# Study Guide: A Minibinder Against a Putative Pre-16S rRNA Nuclease

The target is a bacterial putative pre-16S rRNA nuclease, and the binder is an 84-residue minibinder.

Target sequence: MRLMGLDVGDKRIGVALSDEGAIIATPKETLERRGNRKDIAHLLELARIEDVAEILVGMPLSLDGSEGPQAKKIGRFIEALREATELTVTTWDERFTTVGAERALLEADMSRAKRKQTIDKVAAALILQGYLDSRST

Starting binder sequence: MSKEEIKAELYKKFAEALEEEYEKLKKGEKSKEEVLEDAKEILDKYIKYVIYDVKELDPEEKLALILALRMARGEFKKKVLSYQ

The predicted pose of the binder on its target:
């Protein structure tokens, strides 16, 4: 069963897909935002084509666990996504669970630097890969 | 040493470390579970090295390299799980 990972930003959404074994996450595309409805329609069509069973959305919480304006916008995106599909939609806390240094670097880069368009799908792949690694036994 | 040479050398050393673990599996010295756990520890060491010790790369280049290392460990996991 394949998973889709999303890094939802104001201007772009990074998209990653796992393999069918849910072991490896690969960058797939960067989607330019056109509004939640159009964006979700595009993502759900991709999910149908790729036979996706679960959608993972990264939640960019602050290190202290608080939610900012970005987290609230992502929350509204998630509500709209859940209303548009019966697929499992999982939110995943991007704070450290296994490799603190990697998560701190990712969070600092994602929250402060102007990211290149290509890095959005790499960020999505790192988010999805971190989730896959965390549930491996 | 150029950025590309640094990335290639680090990736090569990582791949060699994983191959050593695979040889131990083939020799019966480690179980699949032991090899996979040790591969994860090797990955964690390499990620920390990239973050803290590879000054030649900017944060975006580091994240791309880290993703490549994680993907390589994932391919290794598939190889181990399929081992007869």

Structures and outcomes here are computed, not measured: each change in binding reflects how a structure prediction model rates that variant's interface, and whether any design really binds is unknown.

## Design 1

Problem: Two mutations enter the starting binder, Ile47→Val on helix 2 and Arg70→Lys on helix 3. Ile47 only grazes the target's Val99 and Glu102. Arg70 forms salt bridges with the target's Glu102 and Asp133 and lies against Gln129. Does the pair help?

Solution: Yes, the modelled interaction gets stronger, and both mutations are carried forward. Lys70 keeps the salt bridge with Glu102, gives up the one with Asp133, and rests on Leu126 and Gln129. Val47 still makes only light contact, now with Thr98 and Glu102. Perhaps little is lost at Asp133 because the binder's Arg73 also pairs with it.

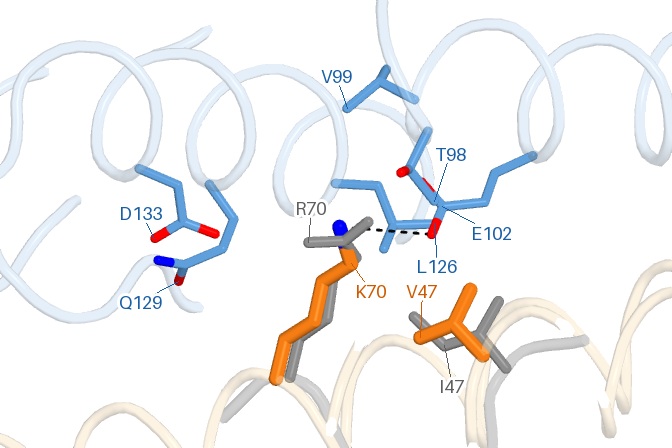
Ile47→Val and Arg70→Lys, with the old side chains in gray, the new ones in orange and target residues including Glu102, Gln129 and Asp133 in blue. In every panel, a dashed line is a polar contact in that particular model; the text goes by what most predictions agree on, which may be fewer bonds.

## Design 2

Problem: The parent sequence now has Val47 and Lys70. On helix 3, Lys70→Met and Arg73→Ala are made together. Lys70 pairs with the target's Glu102 and touches Leu126 and Gln129, while Arg73 forms a salt bridge with Asp133. What happens without these two charges?

Solution: This design is predicted to bind far more weakly, so the parent sequence stays. The model finds no placement it trusts for either new residue. A likely reason is that neither Met nor Ala can answer the target's acidic Glu102 and Asp133, though the pair doesn't show which loss matters more.

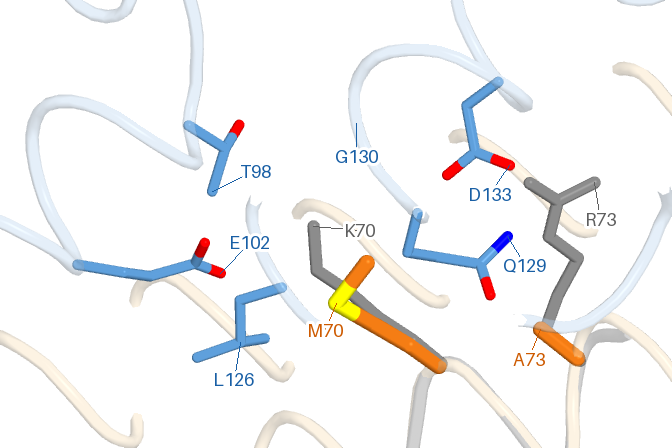
Lys70→Met and Arg73→Ala, laid onto the earlier design's pose, with the target's Glu102, Gln129 and Asp133 among the residues drawn.

## Design 3

Problem: Leu63→Arg and Lys70→Val are both on helix 3. Leu63 sits among the target's Glu102, Leu105, Leu106 and Leu126. Lys70 holds its salt bridge with Glu102 and touches Leu126 and Gln129. Can the surface accept a charge at one position and a greasy side chain at the other?

Solution: The modelled interaction becomes much weaker, and neither mutation is kept. Arg63 ends up near the target's Arg103, a like charge, and leans on Thr118, Val122 and Leu126. Val70 retains only Gln129. The binder's Asp44 gains a hydrogen bond to Thr98, which evidently doesn't compensate. Placing a charge where a leucine met other leucines probably contributes.

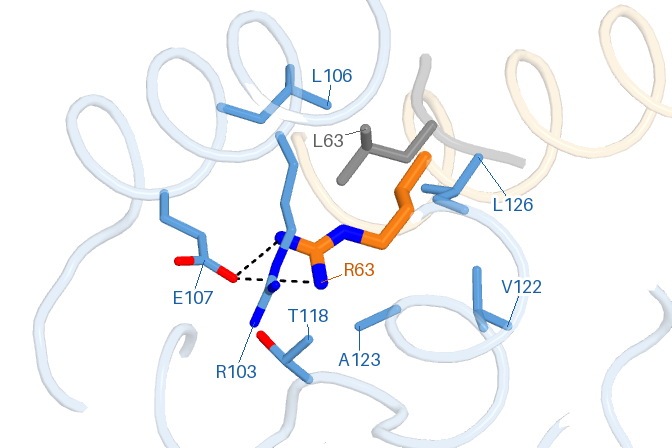
Leu63→Arg, with the target's Arg103, Leu106, Val122 and Leu126 among the residues drawn.

## Design 4

Problem: Val47→Leu on helix 2 is combined with Leu67→Trp on helix 3. Val47 lightly touches the target's Thr98 and Glu102, and Leu67 nestles against Pro27, Val122, Ala125 and Leu126. Is larger better?

Solution: Not here: the design is predicted to bind more weakly, and the parent sequence is unchanged. Leu47 touches the same two residues as before. Trp67 keeps Ala125 and Leu126, adds Gln129, and loses Pro27 and Val122. The whole pose shifts, and Leu63 no longer reaches Leu126. Trp may simply be too bulky for the space that Leu67 fills.

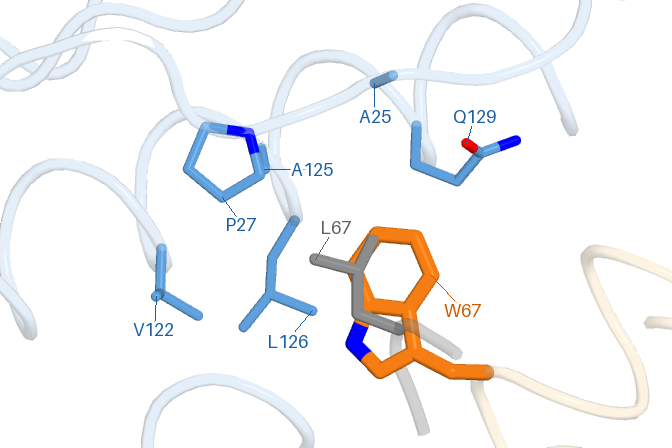
Leu67→Trp, with the target's Pro27, Val122, Ala125, Leu126 and Gln129 among the residues drawn.

## Design 5

Problem: Lys77→Leu and Lys78→Asn fall near the end of helix 3. Lys77 lies against the target's Ile23. Lys78 makes a salt bridge with Asp19 and covers Ile23 and Ile24. Are both lysines needed?

Solution: Replacing them together makes the predicted binding far weaker, so both lysines remain. Neither Leu77 nor Asn78 is placed with confidence. Since both replacements are uncharged, the lost attraction to Asp19 is a reasonable suspect, but the two effects can't be separated.

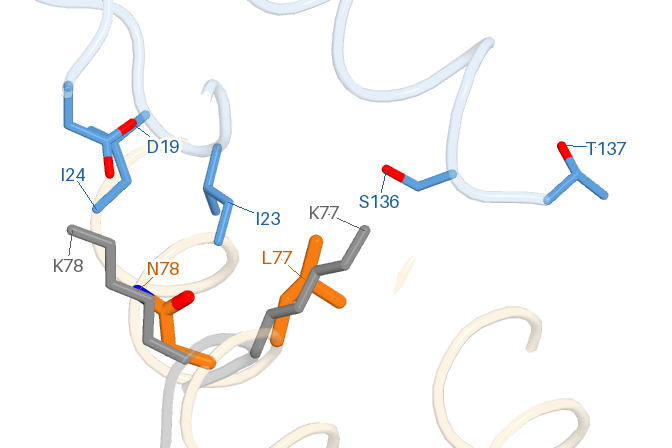
Lys77→Leu and Lys78→Asn, with the target's Asp19, Ile23, Ile24, Ser136 and Thr137.

## Design 6

Problem: Two helix 3 lysines change, Lys70→Asn and Lys78→His. The first pairs with the target's Glu102 and touches Leu126 and Gln129; the second pairs with Asp19 and covers Ile23 and Ile24. Can smaller or more weakly basic polar groups stand in?

Solution: The modelled interaction drops sharply, and the parent sequence carries on. Again the model gives no dependable position for either new side chain. Asn is neutral and His is at most partly charged near neutral pH, so both salt bridges are probably weakened or lost.

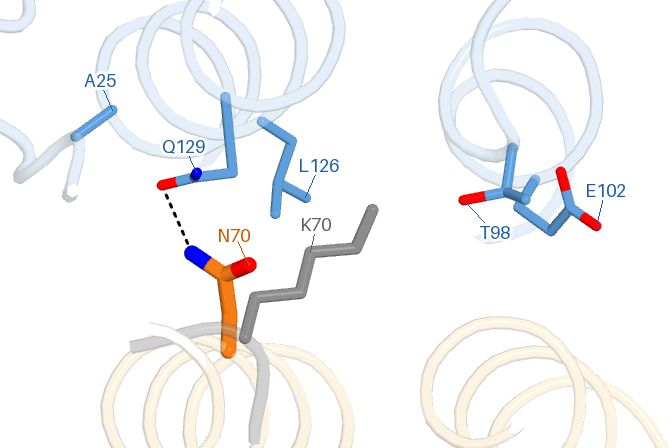
Lys70→Asn, with the target's Ala25, Thr98, Glu102, Leu126 and Gln129.

## Design 7

Problem: Glu75→Lys and Lys78→Leu move a positive charge along helix 3. Glu75 rests on the target's Ile24, while Lys78 pairs with Asp19 and covers Ile23 and Ile24. Does the charge work equally well from position 75?

Solution: No. The design is predicted to bind far more weakly, and both mutations are dropped. Lys75 only skims Ile24, and Leu78 keeps Ile23 alone. Val47 now packs against Glu102, a small gain. No salt bridge to Asp19 replaces the old one, which likely accounts for part of the loss.

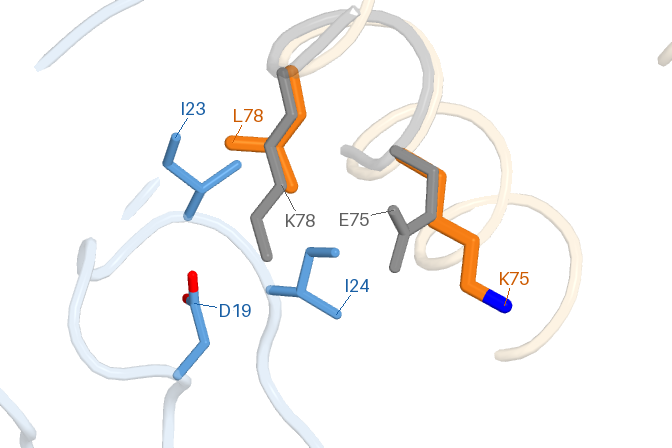
Glu75→Lys and Lys78→Leu, with the target's Asp19, Ile23 and Ile24.

## Design 8

Problem: On helix 3, Leu63→Ile changes only the shape of a greasy side chain, while Lys78→Glu reverses a charge. Leu63 touches the target's Glu102, Leu105, Leu106 and Leu126. Lys78 holds Asp19 and covers Ile23 and Ile24. How does the pair fare?

Solution: Predicted binding is much weaker, and the parent sequence stands. Neither new residue has a reliable modelled position. Glu78 would bring a negative charge towards the negative Asp19, so repulsion is a plausible cause; the share owed to Ile63 is unclear.

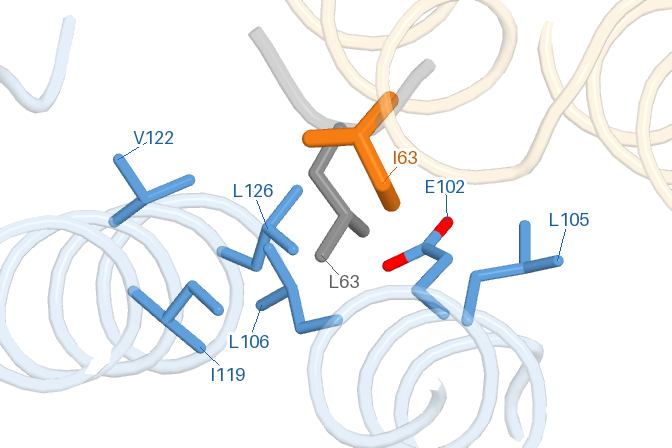
Leu63→Ile, with the target's Leu105, Leu106, Val122 and Leu126 among the residues drawn.

## Design 9

Problem: Glu9→Ile lies on helix 1, where Glu9 has no steady contact with the target. Gly74→Ala is on helix 3, where Gly74 just brushes the target's Ile23 and Ile24. Does a little extra greasy surface help?

Solution: The modelled interaction gets weaker, so Glu9 and Gly74 are retained. Ile9 still has no steady target contact, while Ala74 packs more fully on Ile23 and Ile24. The contacts therefore don't explain the result.

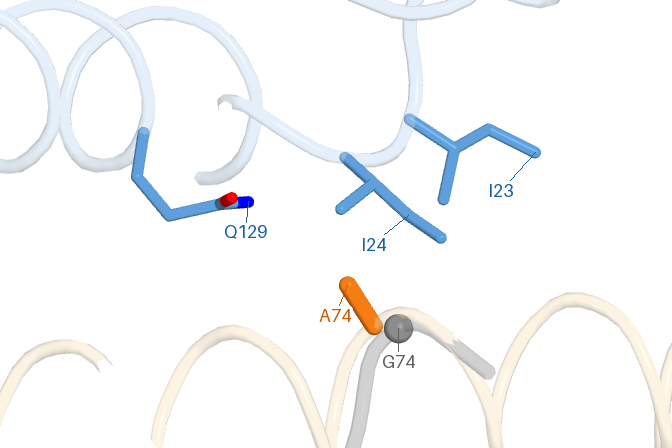
Gly74→Ala, with the target's Ile23, Ile24 and Gln129.

## Design 10

Problem: Glu60→Gln and Lys70→Met each remove a charge from helix 3. Glu60 sits near the target's Asp109, a like charge, and touches Lys116 and Ile119. Lys70 pairs with Glu102 and touches Leu126 and Gln129. What is the net effect?

Solution: The design is predicted to bind more weakly, and the parent sequence is kept. Gln60 hydrogen-bonds to the backbone of Lys114 and packs on Met110 and Ile119. Met70 meets Val99 and Gln129 but has no salt bridge. Losing the attraction to Glu102 may outweigh the relief near Asp109, although this pair can't prove it.

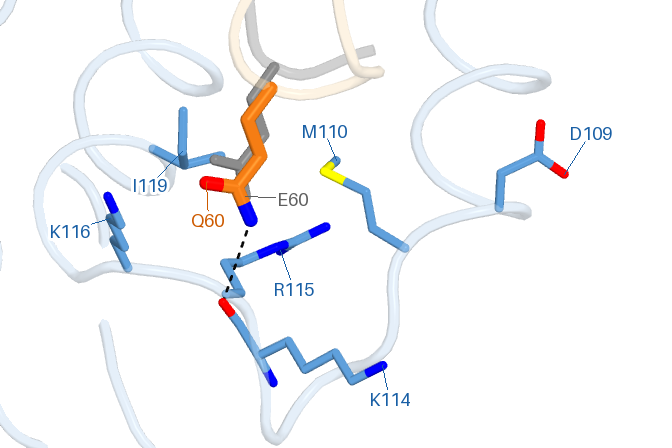
Glu60→Gln, with the target's Asp109, Met110, Lys114 and Ile119 among the residues drawn.

## Design 11

Problem: Neighbours at the start of helix 3 change, Pro59→Asn and Glu60→Asp. Pro59 packs on the target's Leu105 and Asp109. Glu60 sits near Asp109 and touches Lys116 and Ile119. Is the parent sequence improved?

Solution: It is: the modelled interaction gets stronger, and Asn59 and Asp60 join the parent sequence. Asn59 keeps Leu105 but not Asp109. Asp60 keeps Ile119, loses Lys116, and remains near Asp109 with the same sign of charge. With fewer contacts overall, the gain isn't explained by what the residues touch.

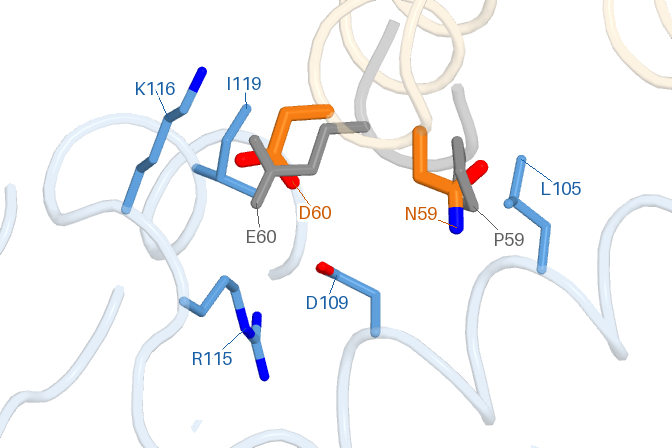
Pro59→Asn and Glu60→Asp, with the target's Leu105, Asp109, Lys116 and Ile119 among the residues drawn.

## Design 12

Problem: Leu36→Ile on helix 2 joins Met71→Gln on helix 3. Leu36 has a faint contact with the target's Thr137, and Met71 packs on Ile24. Is a polar side chain acceptable at position 71?

Solution: Together the mutations are predicted to weaken binding, and neither is adopted. Gln71 itself looks comfortable: it stays on Ile24 and hydrogen-bonds to the backbone of Ala25. Ile36 has no steady target contact, and Lys77 stops packing on Thr137. Those losses around Thr137 may be what counts.

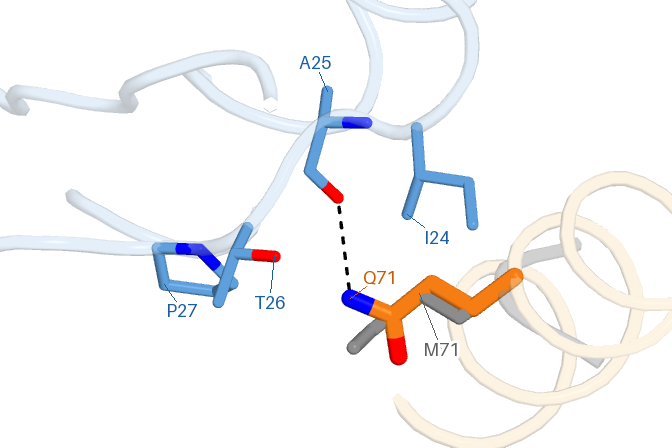
Met71→Gln, with the target's Ile24, Ala25, Thr26 and Pro27.

## Design 13

Problem: Leu63→Ile and Lys70→Thr are made on helix 3. In the present parent sequence, Leu63 touches the target's Leu105, Leu106, Asp109 and Leu126, and Lys70 pairs with Glu102 while touching Leu126 and Gln129. How much do these changes matter?

Solution: A great deal, as the modelled interaction falls far below that of the parent sequence, which remains in place. Ile63 touches only Leu106 and Val122, and Thr70 only Gln129. Tyr52 also loses Ala101, and Met71 loses Ile24. Thr is short and uncharged, so it can't replace the salt bridge to Glu102.

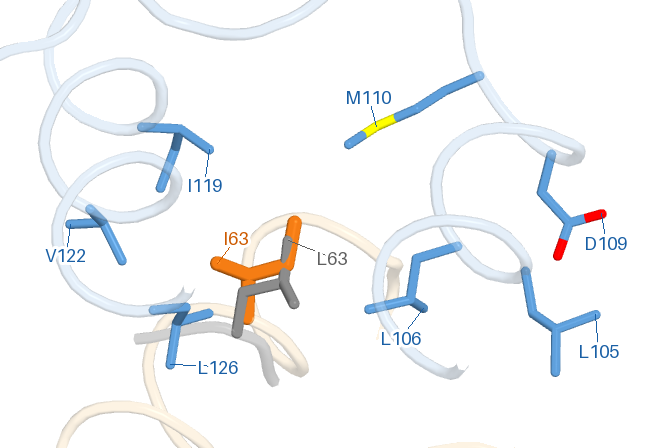
Leu63→Ile, with the target's Leu105, Leu106, Val122 and Leu126 among the residues drawn.

## Design 14

Problem: Glu20→Lys is on helix 1, away from any steady target contact. Asp60→Ser is on helix 3, where Asp60 packs on the target's Ile119 close to the like-charged Asp109. Does removing that awkward charge pay off?

Solution: Predicted binding is essentially unchanged, and the parent sequence is kept. Lys20 still has no steady target contact, and Ser60 stays on Ile119 without the like charge. Perhaps the repulsion at Asp109 costs little in the model.

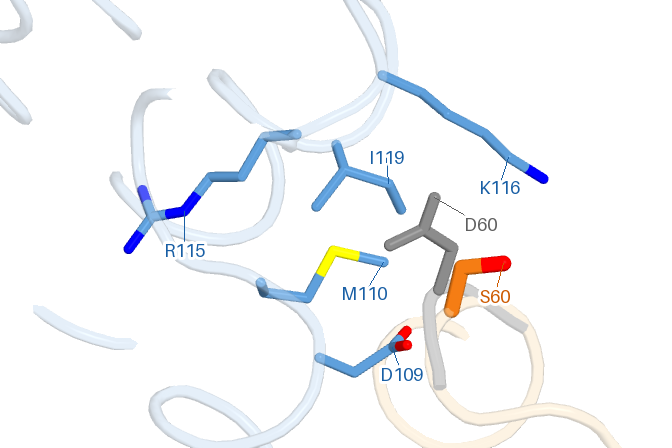
Asp60→Ser, with the target's Asp109, Lys116 and Ile119 among the residues drawn.

## Design 15

Problem: Asp60→Glu and Leu63→Trp both enlarge helix 3 side chains. Asp60 packs on the target's Ile119 near Asp109, and Leu63 touches Leu105, Leu106, Asp109 and Leu126. Do longer reach and more surface help?

Solution: The design is predicted to bind far more weakly, so both mutations are discarded. Yet Trp63 keeps all of Leu63's partners and adds Arg115, Ile119 and Ala123, while Glu60 hydrogen-bonds to the backbone of Lys116. The contact list alone can't account for the drop; the bulk of Trp is one possible cost.

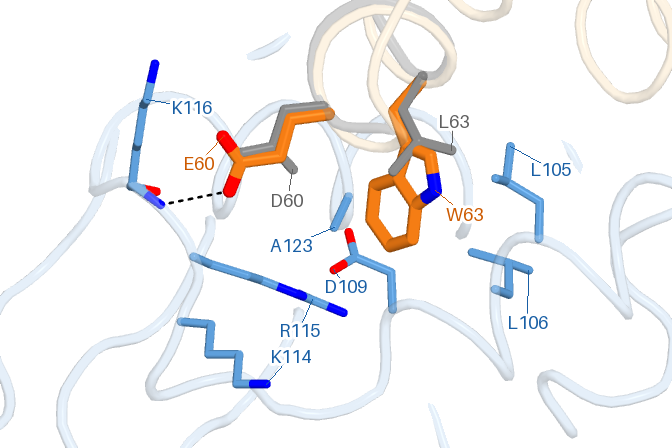
Asp60→Glu and Leu63→Trp, with the target's Leu105, Leu106, Asp109, Arg115 and Lys116 among the residues drawn.

## Design 16

Problem: Met71→Asn and Arg73→Gln are introduced on helix 3. Met71 packs on the target's Ile24, and Arg73 forms a salt bridge with Asp133. Can Gln, polar but neutral, take over from Arg?

Solution: The modelled interaction weakens greatly, and the parent sequence is retained. Asn71 holds Ile24 and hydrogen-bonds to the backbone of Ala25, but Gln73 has no steady target contact. Lys77 also loses its contacts with Thr137. The missing charge opposite Asp133 is the likeliest cause.

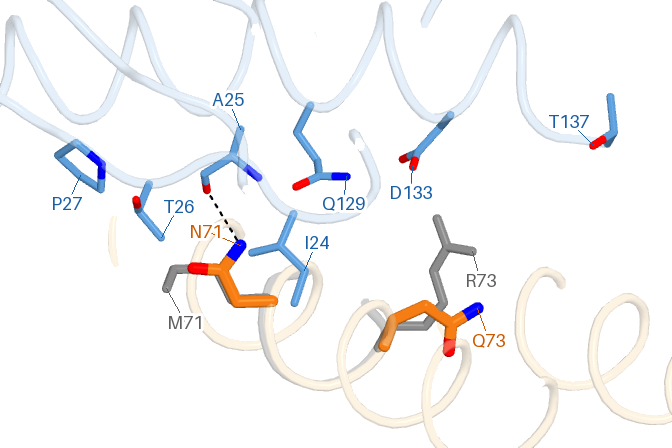
Met71→Asn and Arg73→Gln, with the target's Ile24, Ala25, Asp133 and Thr137 among the residues drawn.

## Design 17

Problem: Leu67→Val trims a greasy helix 3 side chain, and Lys78→Arg swaps one positive charge for another. Leu67 touches the target's Pro27, Val122, Ala125 and Leu126. Lys78 pairs with Asp19 and covers Ile23 and Ile24. Are these conservative changes harmless?

Solution: Far from it in the model, where predicted binding is much weaker and the parent sequence survives. Neither new residue settles into a trusted position. Because Arg keeps the positive charge, charge loss can't be the reason; the shorter Val may fill its space poorly, but Arg78 isn't cleared.

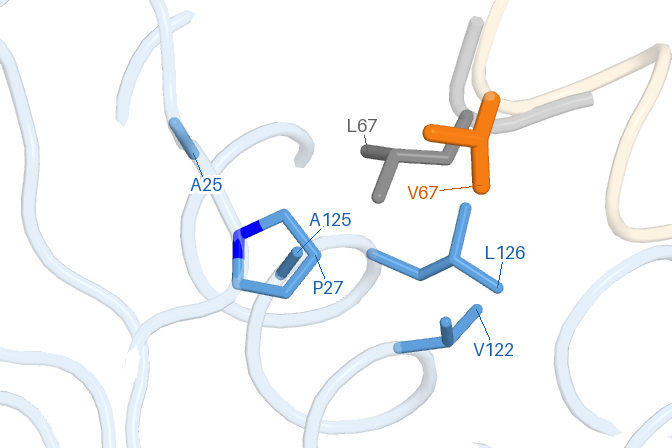
Leu67→Val, with the target's Ala25, Pro27, Val122, Ala125 and Leu126.

## Design 18

Problem: Leu63→Arg and Lys77→Arg sit on helix 3. Leu63 touches the target's Leu105, Leu106, Asp109 and Leu126. Lys77 packs on Ile23 and Thr137 and hydrogen-bonds to Ser136 and to the backbone of Thr137. What do two arginines do here?

Solution: They come with a large predicted loss of binding, and neither is carried forward. The model offers no firm position for Arg63 or Arg77. A charged group among the target's leucines is again the plausible problem, while the effect of Arg77 remains unknown.

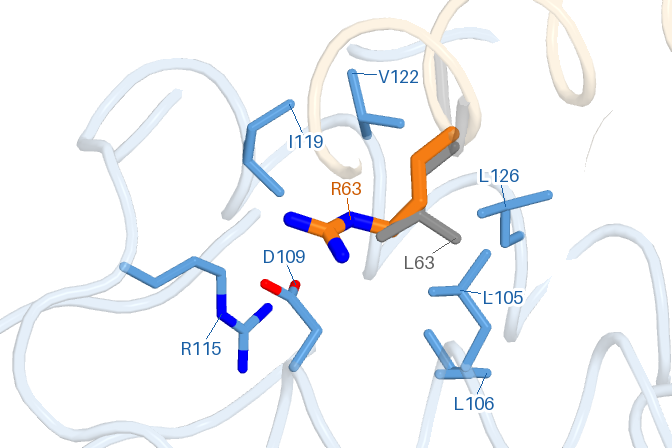
Leu63→Arg, laid onto the earlier design's pose, with the target's Leu105, Leu106, Asp109 and Leu126 among the residues drawn.

## Design 19

Problem: Ala64→Ile and Met71→Gln are combined on helix 3. Ala64 barely reaches the target's Val122, and Met71 packs on Ile24. Does the parent sequence gain from them?

Solution: The pair is predicted to bind more tightly, and both mutations are accepted. Ile64 packs on Ile119 and Val122, and Gln71 keeps Ile24 while hydrogen-bonding to the backbone of Ala25. Design 12 pairs the same Gln71 with Ile36 and does worse, so Ile64 is the better partner, probably through its added greasy contact.

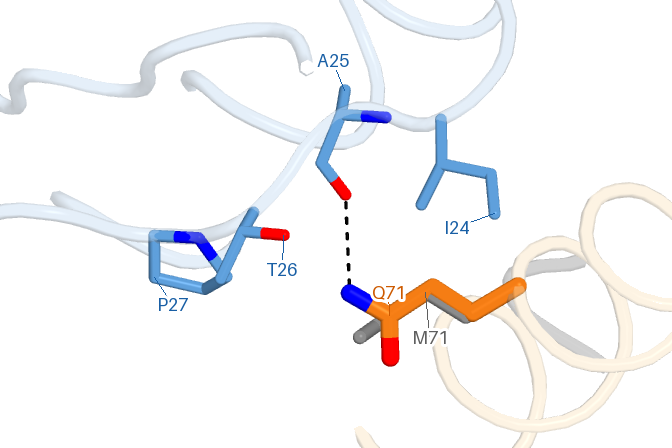
Met71→Gln, with the target's Ile24, Ala25, Thr26 and Pro27.

## The Final Sequence

Design 19 is the overall best, with a modelled interaction much stronger than the starting binder's. It carries Val47, Asn59, Asp60, Ile64, Lys70 and Gln71.

Final binder sequence: MSKEEIKAELYKKFAEALEEEYEKLKKGEKSKEEVLEDAKEILDKYVKYVIYDVKELDNDEKLILILALKQARGEFKKKVLSYQ

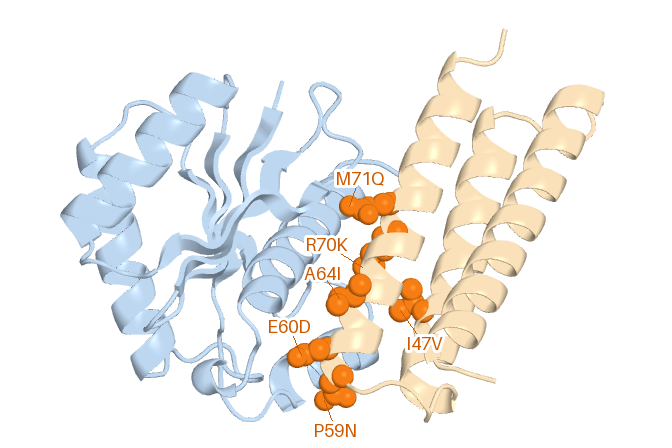
The whole final complex, with the target in pale blue, the binder in pale orange and the side chains that differ from the start as orange spheres.

## What This Target Wants from a Binder

The predictions favor a third helix with a greasy middle and positive charges placed to meet the target's acids. Because every design changes two residues, most of these lessons keep some doubt.

Positions 63 and 67 call for leucine, facing the target's Leu105, Leu106, Val122, Ala125 and Leu126. Arg, Ile and Trp at 63, and Trp and Val at 67, all appear in weaker designs. Position 64 favors Ile, which reaches Ile119 and Val122.

Positive side chains suit positions 70, 73 and 78, opposite Glu102, Asp133 and Asp19 respectively. Lys serves at 70, and no uncharged substitute there appears in a better design. Arg73 fares badly when replaced by Ala or Gln. At 78, Lys is the safe choice, since even Arg appears in a much weaker design. Lys77 is also best left alone, with its contacts to Ile23, Ser136 and Thr137.

Position 71 can take Gln, which joins Ile24 to the backbone of Ala25, but its value depends on its partner mutation. Position 60 tolerates Asp or Ser about equally, despite the nearby Asp109.

What to avoid, then, is charge at position 63, bulky Trp at 63 or 67, and loss of the positive charges facing the target's acids. Extra contacts alone are no guarantee: Trp63 makes many, and its design is still predicted to bind far more weakly.